# Fitting a nanobody to QslA

The surface this nanobody covers on QslA, the LasR-specific antiactivator of Pseudomonas, is built from helices and loops that mix charged, polar and nonpolar side chains.

Target sequence: MYEYVSVPSAEGSPAIRTPWGDKYAPVIKDGVRCAETWLEGSSLPLWWALSHNRKCHRPGDYQEAFEAGFLLRLQQTLIIRREAVFPINQLRCLSL

Starting nanobody: QVQLVESGGGLVQPGGSLRLSCAASGFTFSDAQFNWYRQVPGQGLEWVTSIYVDGDTDYADSVKGRFTVSRDNPKSTVSLQMNSLKPEDTGVYYCMATILFSPEPGHWGQGTQVTVSS

Here is the predicted structure of the unmutated complex.
Amino acid sequence: MYEYVSVPSAEGSPAIRTPWGDKYAPVIKDGVRCAETWLEGSSLPLWWALSHNRKCHRPGDYQEAFEAGFLLRLQQTLIIRREAVFPINQLRCLSL
Amino acid sequence: QVQLVESGGGLVQPGGSLRLSCAASGFTFSDAQFNWYRQVPGQGLEWVTSIYVDGDTDYADSVKGRFTVSRDNPKSTVSLQMNSLKPEDTGVYYCMATILFSPEPGHWGQGTQVTVSS
């Protein structure tokens, strides 16, 4: 029986379940850590931070799982920042 | 400061064995993926094998079944066991690391000479 790996909650954003099984948990964790490192003030281009660091894992499924962890952590952060700039009750279409 | 130091090269007869070591320092060893490359005289750099952060491995077809790469995280060492050596395995063998969260594209050792000859 496979258990699906979740990306843990970030401040204000809920955890996100992935379609990846437990053997990918360390890889997804590395992806999450890379995204957090970049968000904390990396001077690297975002593209390079993802594409270079994923090479620490085998090509194919493992690199895809790394990307999932990376992008989902970024998504959690972006949703918080998006809602801080564009609160849902202030979206452009609401006053019409 | 990242350092990779290869050792264990030498002269061996065809069919013999050698064990190469790559001693690593200056970074969190468990965050690194390692590769062995070799430079054959008159040819370009050839990928030989990779070992990933989780210990999974890949090999070039020319060495599969004869070479075994391993890592010892507590000792910060990568090893390459080379069995059934052939004259075409002659070259300078380099250890290279790709390190998670590092700003640099890769780190290379100085290389160690392997000569397979009668």
């Amino acid at each position: 029986m496979y258990e699906y790996v979740s990306v843990p909650s970030a401040e204000g954003s809920p955890a996100i379940r992935t379609p990846w099984g437990d053997k990918y948990a360390p890889v997804i964790k590395d992806g999450v850590r890379c995204a957090e490192t970049w968000l904390e003030g990396s001077s690297l281009p975002l593209w390079w931070a993802l594409s270079h660091n994923r090479k620490c894992h085998r090509p194919g499924d493992y690199q895809e799982a790394f990307e999932a962890g990376f992008l989902l952590r970024l998504q959690q952060t972006l949703i918080i920042r998006r809602e801080a700039v564009f609160p849902i009750n202030q979206l452009r279409c609401l006053s019409l | 400061q990242v350092q990779l130091v290869e050792s264990g090269g030498g002269l061996v007869q065809p069919g013999g064995s050698l064990r190469l070591s790559c001693a690593a320092s200056g970074f969190t060893f468990s965050d690194a993926q390692f590769n062995w490359y070799r430079q054959v005289p008159g040819q370009g750099l050839e990928w030989v094998t990779s070992i990933y952060v989780d210990g999974d491995t890949d090999y070039a077809d020319s060495v599969k079944g004869r070479f075994t790469v391993s890592r010892d995280n507590p000792k910060s060492t990568v090893s390459l066991q080379m069995n059934s050596l052939k004259p075409e395995d002659t070259g300078v063998y380099y250890c290279m690391a790709t390190i998670l969260f590092s700003p640099e594209p890769g780190h290379w050792g100085q290389g160690t000479q392997v000569t397979v000859s009668s």

All structures and outcomes here are computed rather than measured. Numbering runs sequentially along each chain, without an antibody scheme. Each candidate is compared with the baseline, the best design so far, and every swap is in the binder.

## 1. L100D

L100, in the binder's CDR3 loop, rests against target D30, C56 and F66. Could L100D cost the binder some of its predicted grip?

Prediction: Yes, the grip loosens sharply, and no reliable pose emerges. Aspartate probably sacrifices nonpolar packing while repelling target D30.

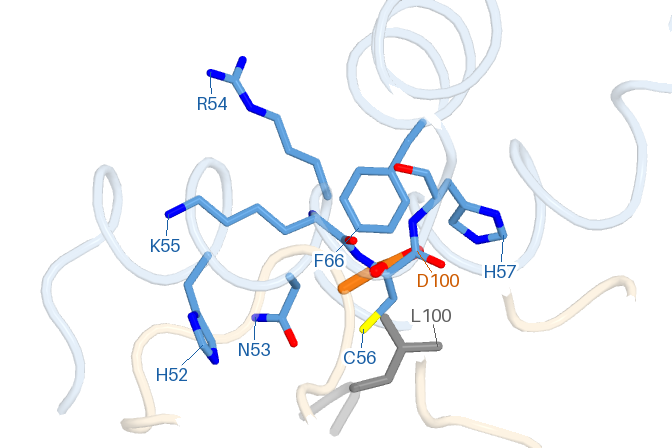
L100D overlaid on the earlier pose near target C56 and F66, with the old side chain gray, the new orange and target residues blue. Throughout, dashed lines are the polar contacts of just the one model drawn; only those that persist from model to model count as bonds in the text.

## 2. G106D

G106 in CDR3 has no lasting target contact. Is G106D predicted to improve on the baseline?

Prediction: Yes, an improvement, and the new baseline. The aspartate forms a salt bridge with target K55, which may outweigh the loss of another between binder D58 and target R58.

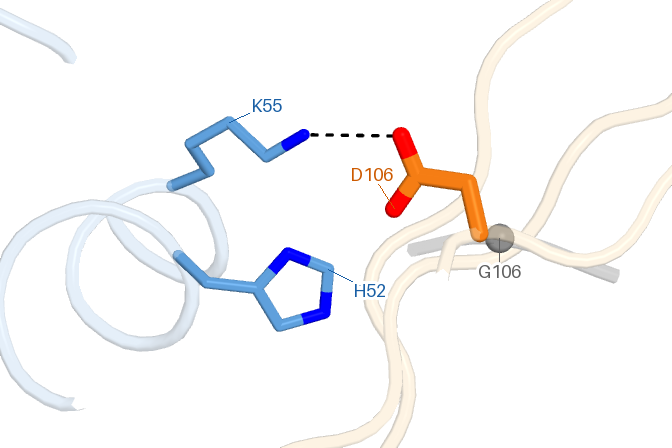
G106D beside target H52 and K55.

## 3. Y52Q

Y52 in CDR2 lies against target C56, H57, R58 and P59. Is Y52Q likely to reinforce the modelled interaction?

Prediction: No, it is likely badly undermined, leaving no trustworthy pose. Flexible glutamine presumably cannot replace the ring's broad packing surface.

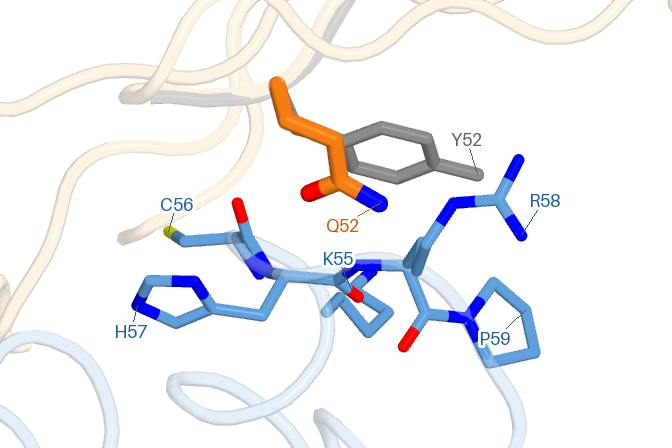
Y52Q overlaid on the earlier pose, along target K55 through P59.

## 4. T57V

T57 in CDR2 hydrogen-bonds to target R58 through its backbone. Could T57V weaken the predicted grip?

Prediction: No, the grip stays about as before, and the baseline stands. The bond survives, as it needs no particular side chain. Binder D58 regains its salt bridge without evident benefit.

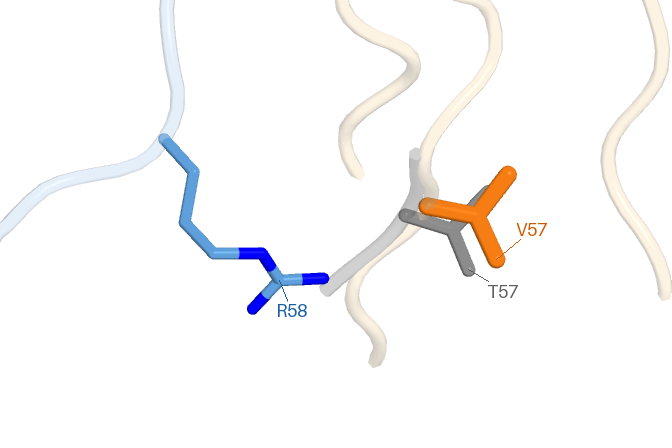
T57V beside target R58.

## 5. L100R/E104Y

L100 touches target D30, C34, N53, C56 and F66, while E104, also in CDR3, bonds through its backbone to target H52. Is L100R/E104Y expected to beat the baseline?

Prediction: No, a step backward. Y104 keeps the backbone bond. R100 pairs with target D30, but packs less and approaches the positive target R33, which may outweigh that gain.

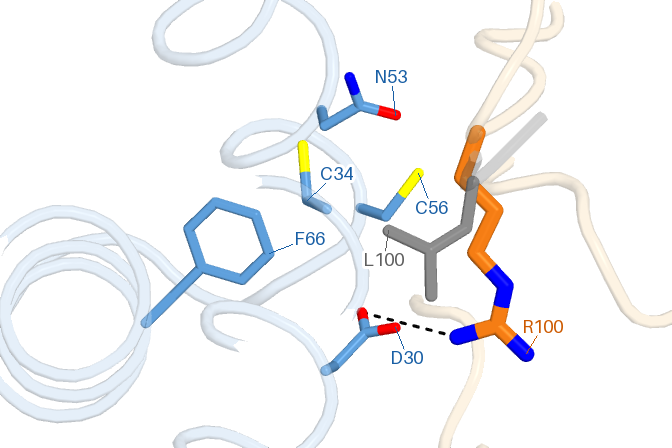
L100R among target D30, C56 and F66.

## 6. D56N/L100Y

D56 in CDR2 forms a salt bridge with target R58, and L100 sits among target D30, C34, N53, C56 and F66. Is D56N/L100Y likely to strengthen the modelled interaction?

Prediction: Yes, likely strengthened, and both swaps are kept. N56 touches target R58 without the bridge, which binder D58 regains. Y100 retains most of leucine's packing and hydrogen-bonds to target D30 and H57. A ring with a polar tip plausibly suits this mixed site, though neither swap is tested alone.

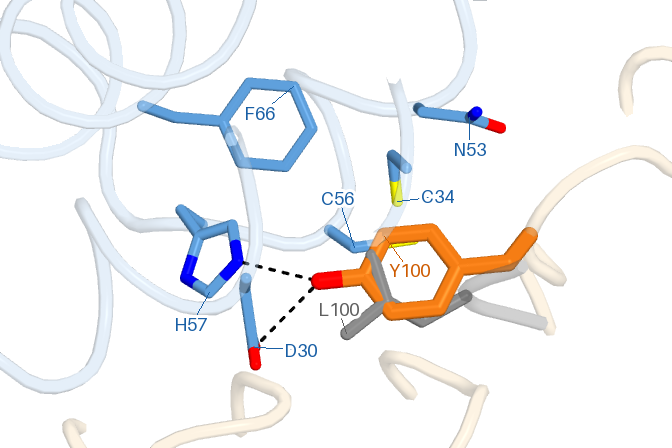
L100Y among target D30, H57 and F66.

## 7. Q33R/D106E

Q33 in CDR1 touches target C56, while D106 no longer holds any steady contact. Could Q33R/D106E loosen the predicted grip?

Prediction: No, the grip tightens, and this candidate becomes the baseline. Binder R33 still touches target C56 and adds a hydrogen bond to the backbone of target K55. E106 finds no steady partner, but either swap could contribute.

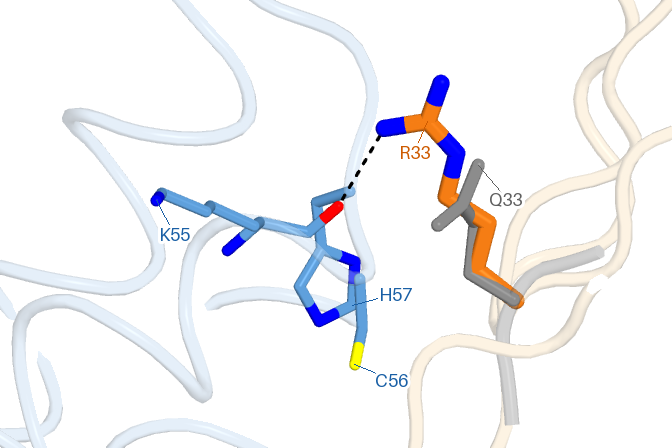
Q33R beside target K55, C56 and H57.

## 8. R33Y/Y52F

Binder R33 contacts target K55 and C56, and Y52 lies along target H57, R58 and P59. Is R33Y/Y52F a predicted improvement?

Prediction: No, a step backward. Both new rings pack against the target, but the hydrogen bond to K55 disappears. The cost could come from either tyrosine's fit at 33 or the missing hydroxyl at 52.

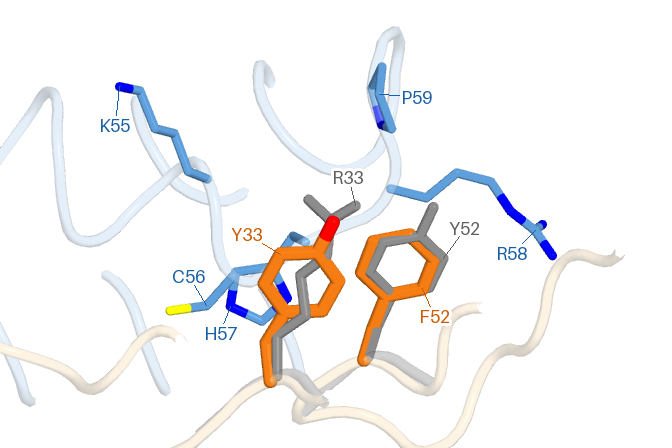
R33Y/Y52F along target K55 through P59.

## 9. R33A

Binder R33 bonds to the backbone of target K55 and leans on C56. Is R33A likely to reinforce the modelled interaction?

Prediction: No, it is likely left as is, and arginine stays. Alanine still touches target C56, and binder Y52 regains contact there. The arginine's hydrogen bond therefore seems dispensable.

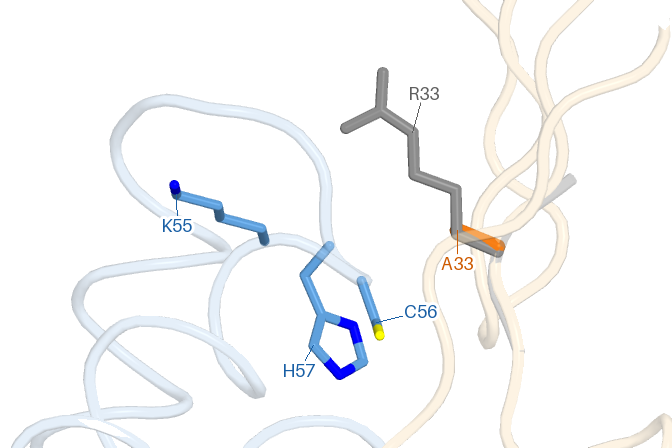
R33A beside target K55, C56 and H57.

## 10. Y100D

Y100 hydrogen-bonds to target D30 and H57 and nestles against C34, N53, C56 and F66. Could Y100D cost some predicted grip?

Prediction: Yes, a great deal, and no dependable pose remains. As before, a short acid seems poorly suited to a partly nonpolar site beside target D30.

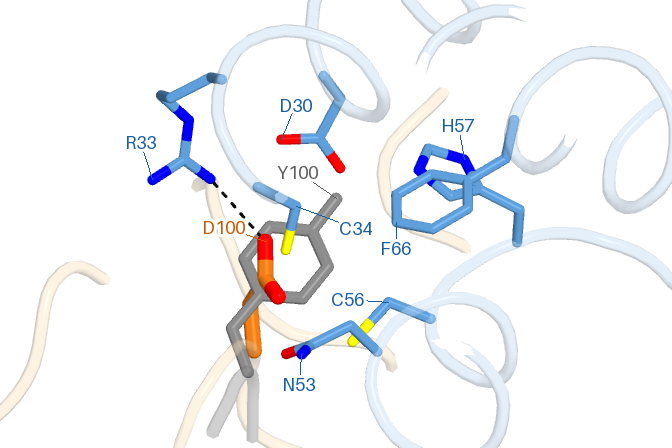
Y100D among target D30, H57 and F66.

## 11. D31N/V53A

D31 in CDR1 forms a salt bridge with target R33. V53 in CDR2 touches target C56 and H57, bonding backbone to backbone with C56. Is D31N/V53A expected to improve on the baseline?

Prediction: No, it falls behind. The backbone bond persists, but N31 loses the bridge and only grazes target C56, while A53 no longer reaches H57. Either loss may matter.

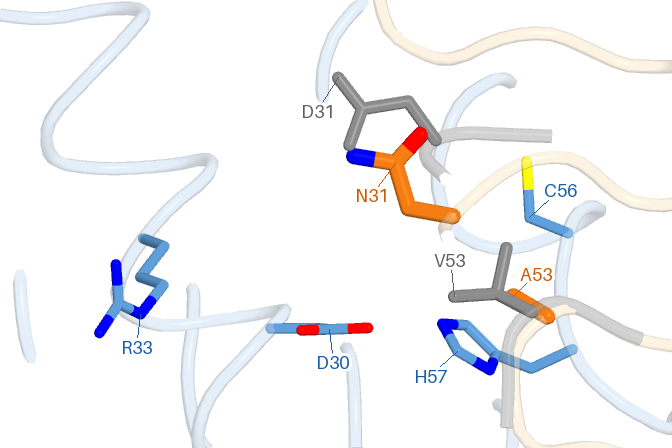
D31N/V53A near target R33, C56 and H57.

## 12. D58W

Binder D58 in CDR2 pairs with target R58. Is D58W likely to strengthen the modelled interaction?

Prediction: No, it is likely severely weakened, with no reliable placement. Candidate 2 improves despite losing this salt bridge, so tryptophan's bulk may be the larger problem.

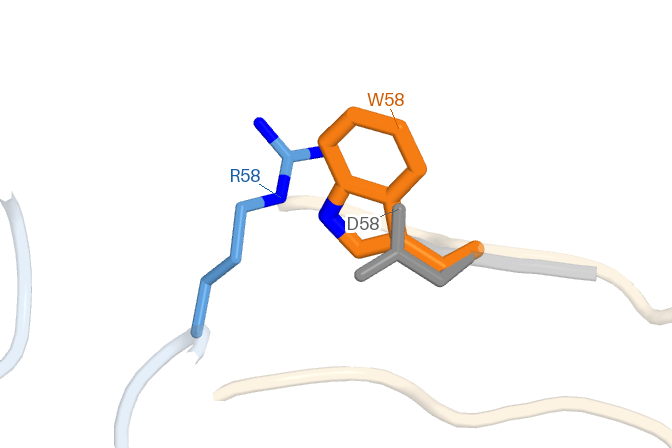
D58W overlaid on the earlier pose beside target R58.

## 13. E104D

E104 now only brushes target W48 and H52. Could E104D loosen the predicted grip?

Prediction: No, the grip stays much as before, and the baseline is unchanged. Aspartate keeps the charge and the same faint contacts, so side-chain length probably matters little here.

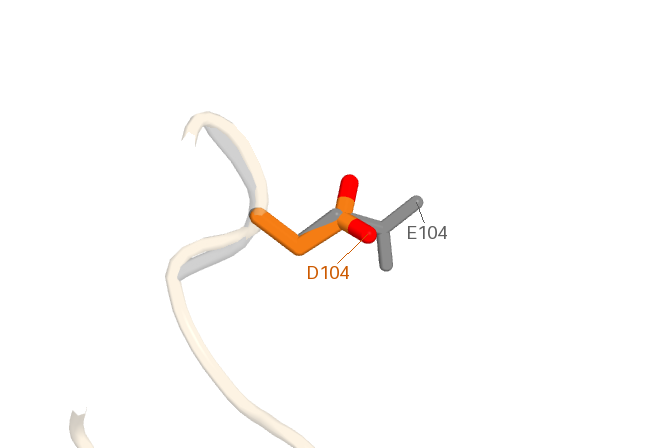
E104D, with no target residue near enough to draw.

## 14. Y100R/S102T

Y100 packs into its site and bonds to target D30 and H57, while the backbone of S102 in CDR3 bonds to target W48. Is Y100R/S102T predicted to beat the baseline?

Prediction: No, a step backward. T102 preserves the backbone bond. R100 again pairs with target D30 near the like-charged target R33, and binder F101 loses touch with target W38 and L44. Arginine is the likelier culprit, though it is never tested alone.

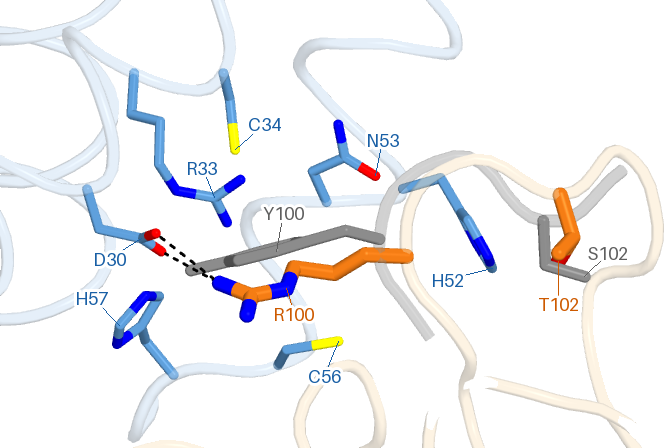
Y100R/S102T near target D30, R33 and H52.

## 15. R33P/N56D

Binder R33 contacts target K55 and C56, and N56 rests on target R58. Is R33P/N56D likely to reinforce the modelled interaction?

Prediction: No, it is likely greatly undermined, without a convincing pose. Earlier baselines accommodate D56, so suspicion falls on proline, which may distort the CDR1 backbone.

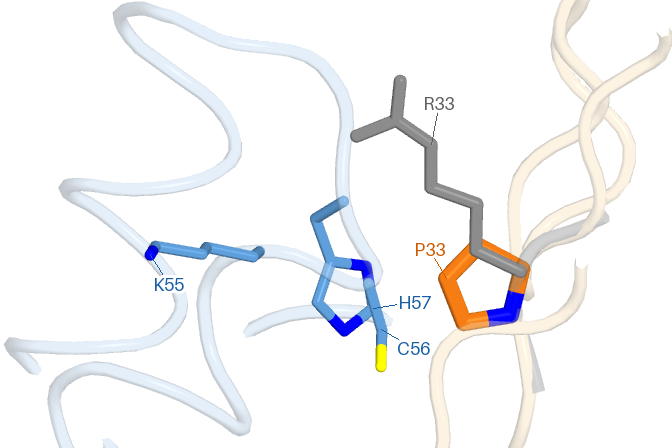
R33P overlaid on the earlier pose beside target K55, C56 and H57.

## 16. Y52E/F101V

Y52 covers target H57, R58 and P59. F101 in CDR3 sits among target C34, T37, W38, S42, L44, A49 and N53. Could Y52E/F101V reduce the predicted grip?

Prediction: Yes, drastically, and no credible pose is found. Removing two rings probably strips away much of the packing, but their shares cannot be separated.

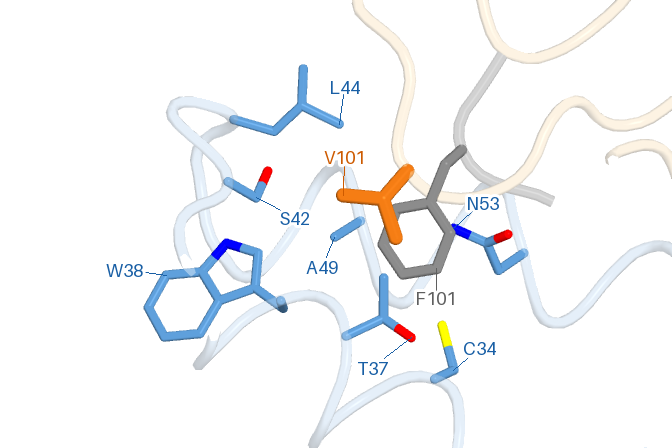
F101V among target C34, W38, L44 and A49.

## 17. D54Y/F101D

D54 in CDR2 touches target V27, and F101 fills the pocket around target W38 and L44. Is D54Y/F101D an expected improvement?

Prediction: No, a large step backward, with no dependable pose. Burying a charge in that largely nonpolar pocket is a plausible cause, although Y54 may also interfere.

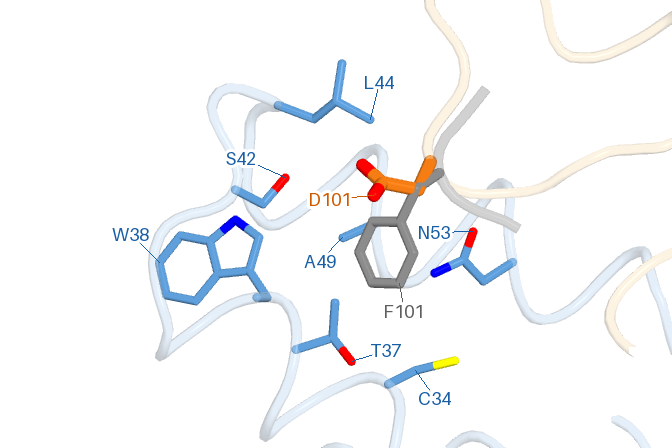
F101D overlaid on the earlier pose among target W38, L44 and A49.

## 18. S102W/P103L

In CDR3, the S102 backbone bonds to target W48, and P103 skims target L44 and W48. Is S102W/P103L likely to strengthen the modelled interaction?

Prediction: No, it is likely weakened. L103 settles against target L44 and W48, but the backbone bond from position 102 moves to target H52, and binder P105 leaves W48. Added bulk and a lost proline may reshape the loop.

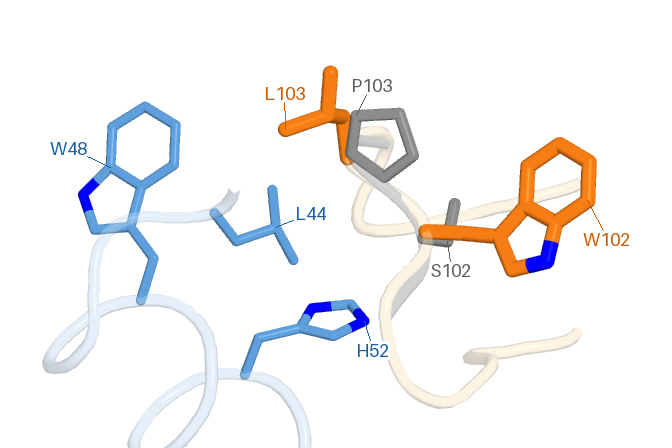
S102W/P103L beside target L44, W48 and H52.

## What QslA wants from a binder

The best design is candidate 7, which carries Q33R/D56N/L100Y/G106E. It is predicted to be far better than the start, with a confidently modelled interface.

Final sequence: QVQLVESGGGLVQPGGSLRLSCAASGFTFSDARFNWYRQVPGQGLEWVTSIYVDGNTDYADSVKGRFTVSRDNPKSTVSLQMNSLKPEDTGVYYCMATIYFSPEPEHWGQGTQVTVSS

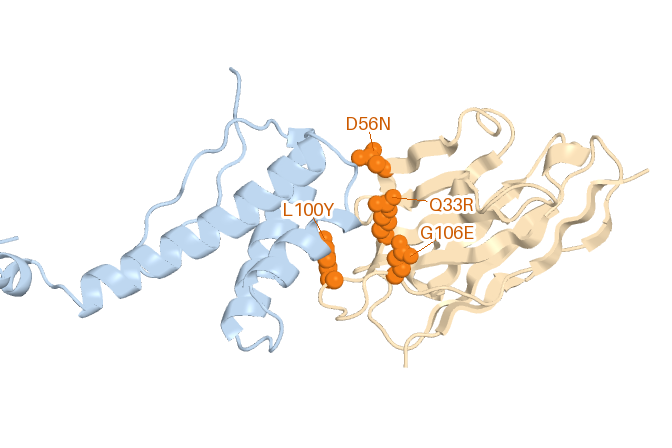
The final complex, with the target pale blue, the binder pale orange and side chains that differ from the start as orange spheres.

The predictions favor an interface carried by three binder rings. Y52 lies along the target loop from H57 to P59, Y100 combines packing with hydrogen bonds to target D30 and H57, and F101 fills the pocket around target W38 and L44. Around them, the favored design keeps acids at binder 31 and 58, facing target R33 and R58, along with valine at 53 and the compact S102 and P103.

There is more freedom at binder 33, 57 and 104, where alanine, valine and aspartate, respectively, change little. The predictions argue most directly against aspartate at 100, glutamine at 52 and tryptophan at 58. Paired swaps also caution against arginine at 100, proline at 33, small or charged residues at 101, and extra bulk at 102 and 103.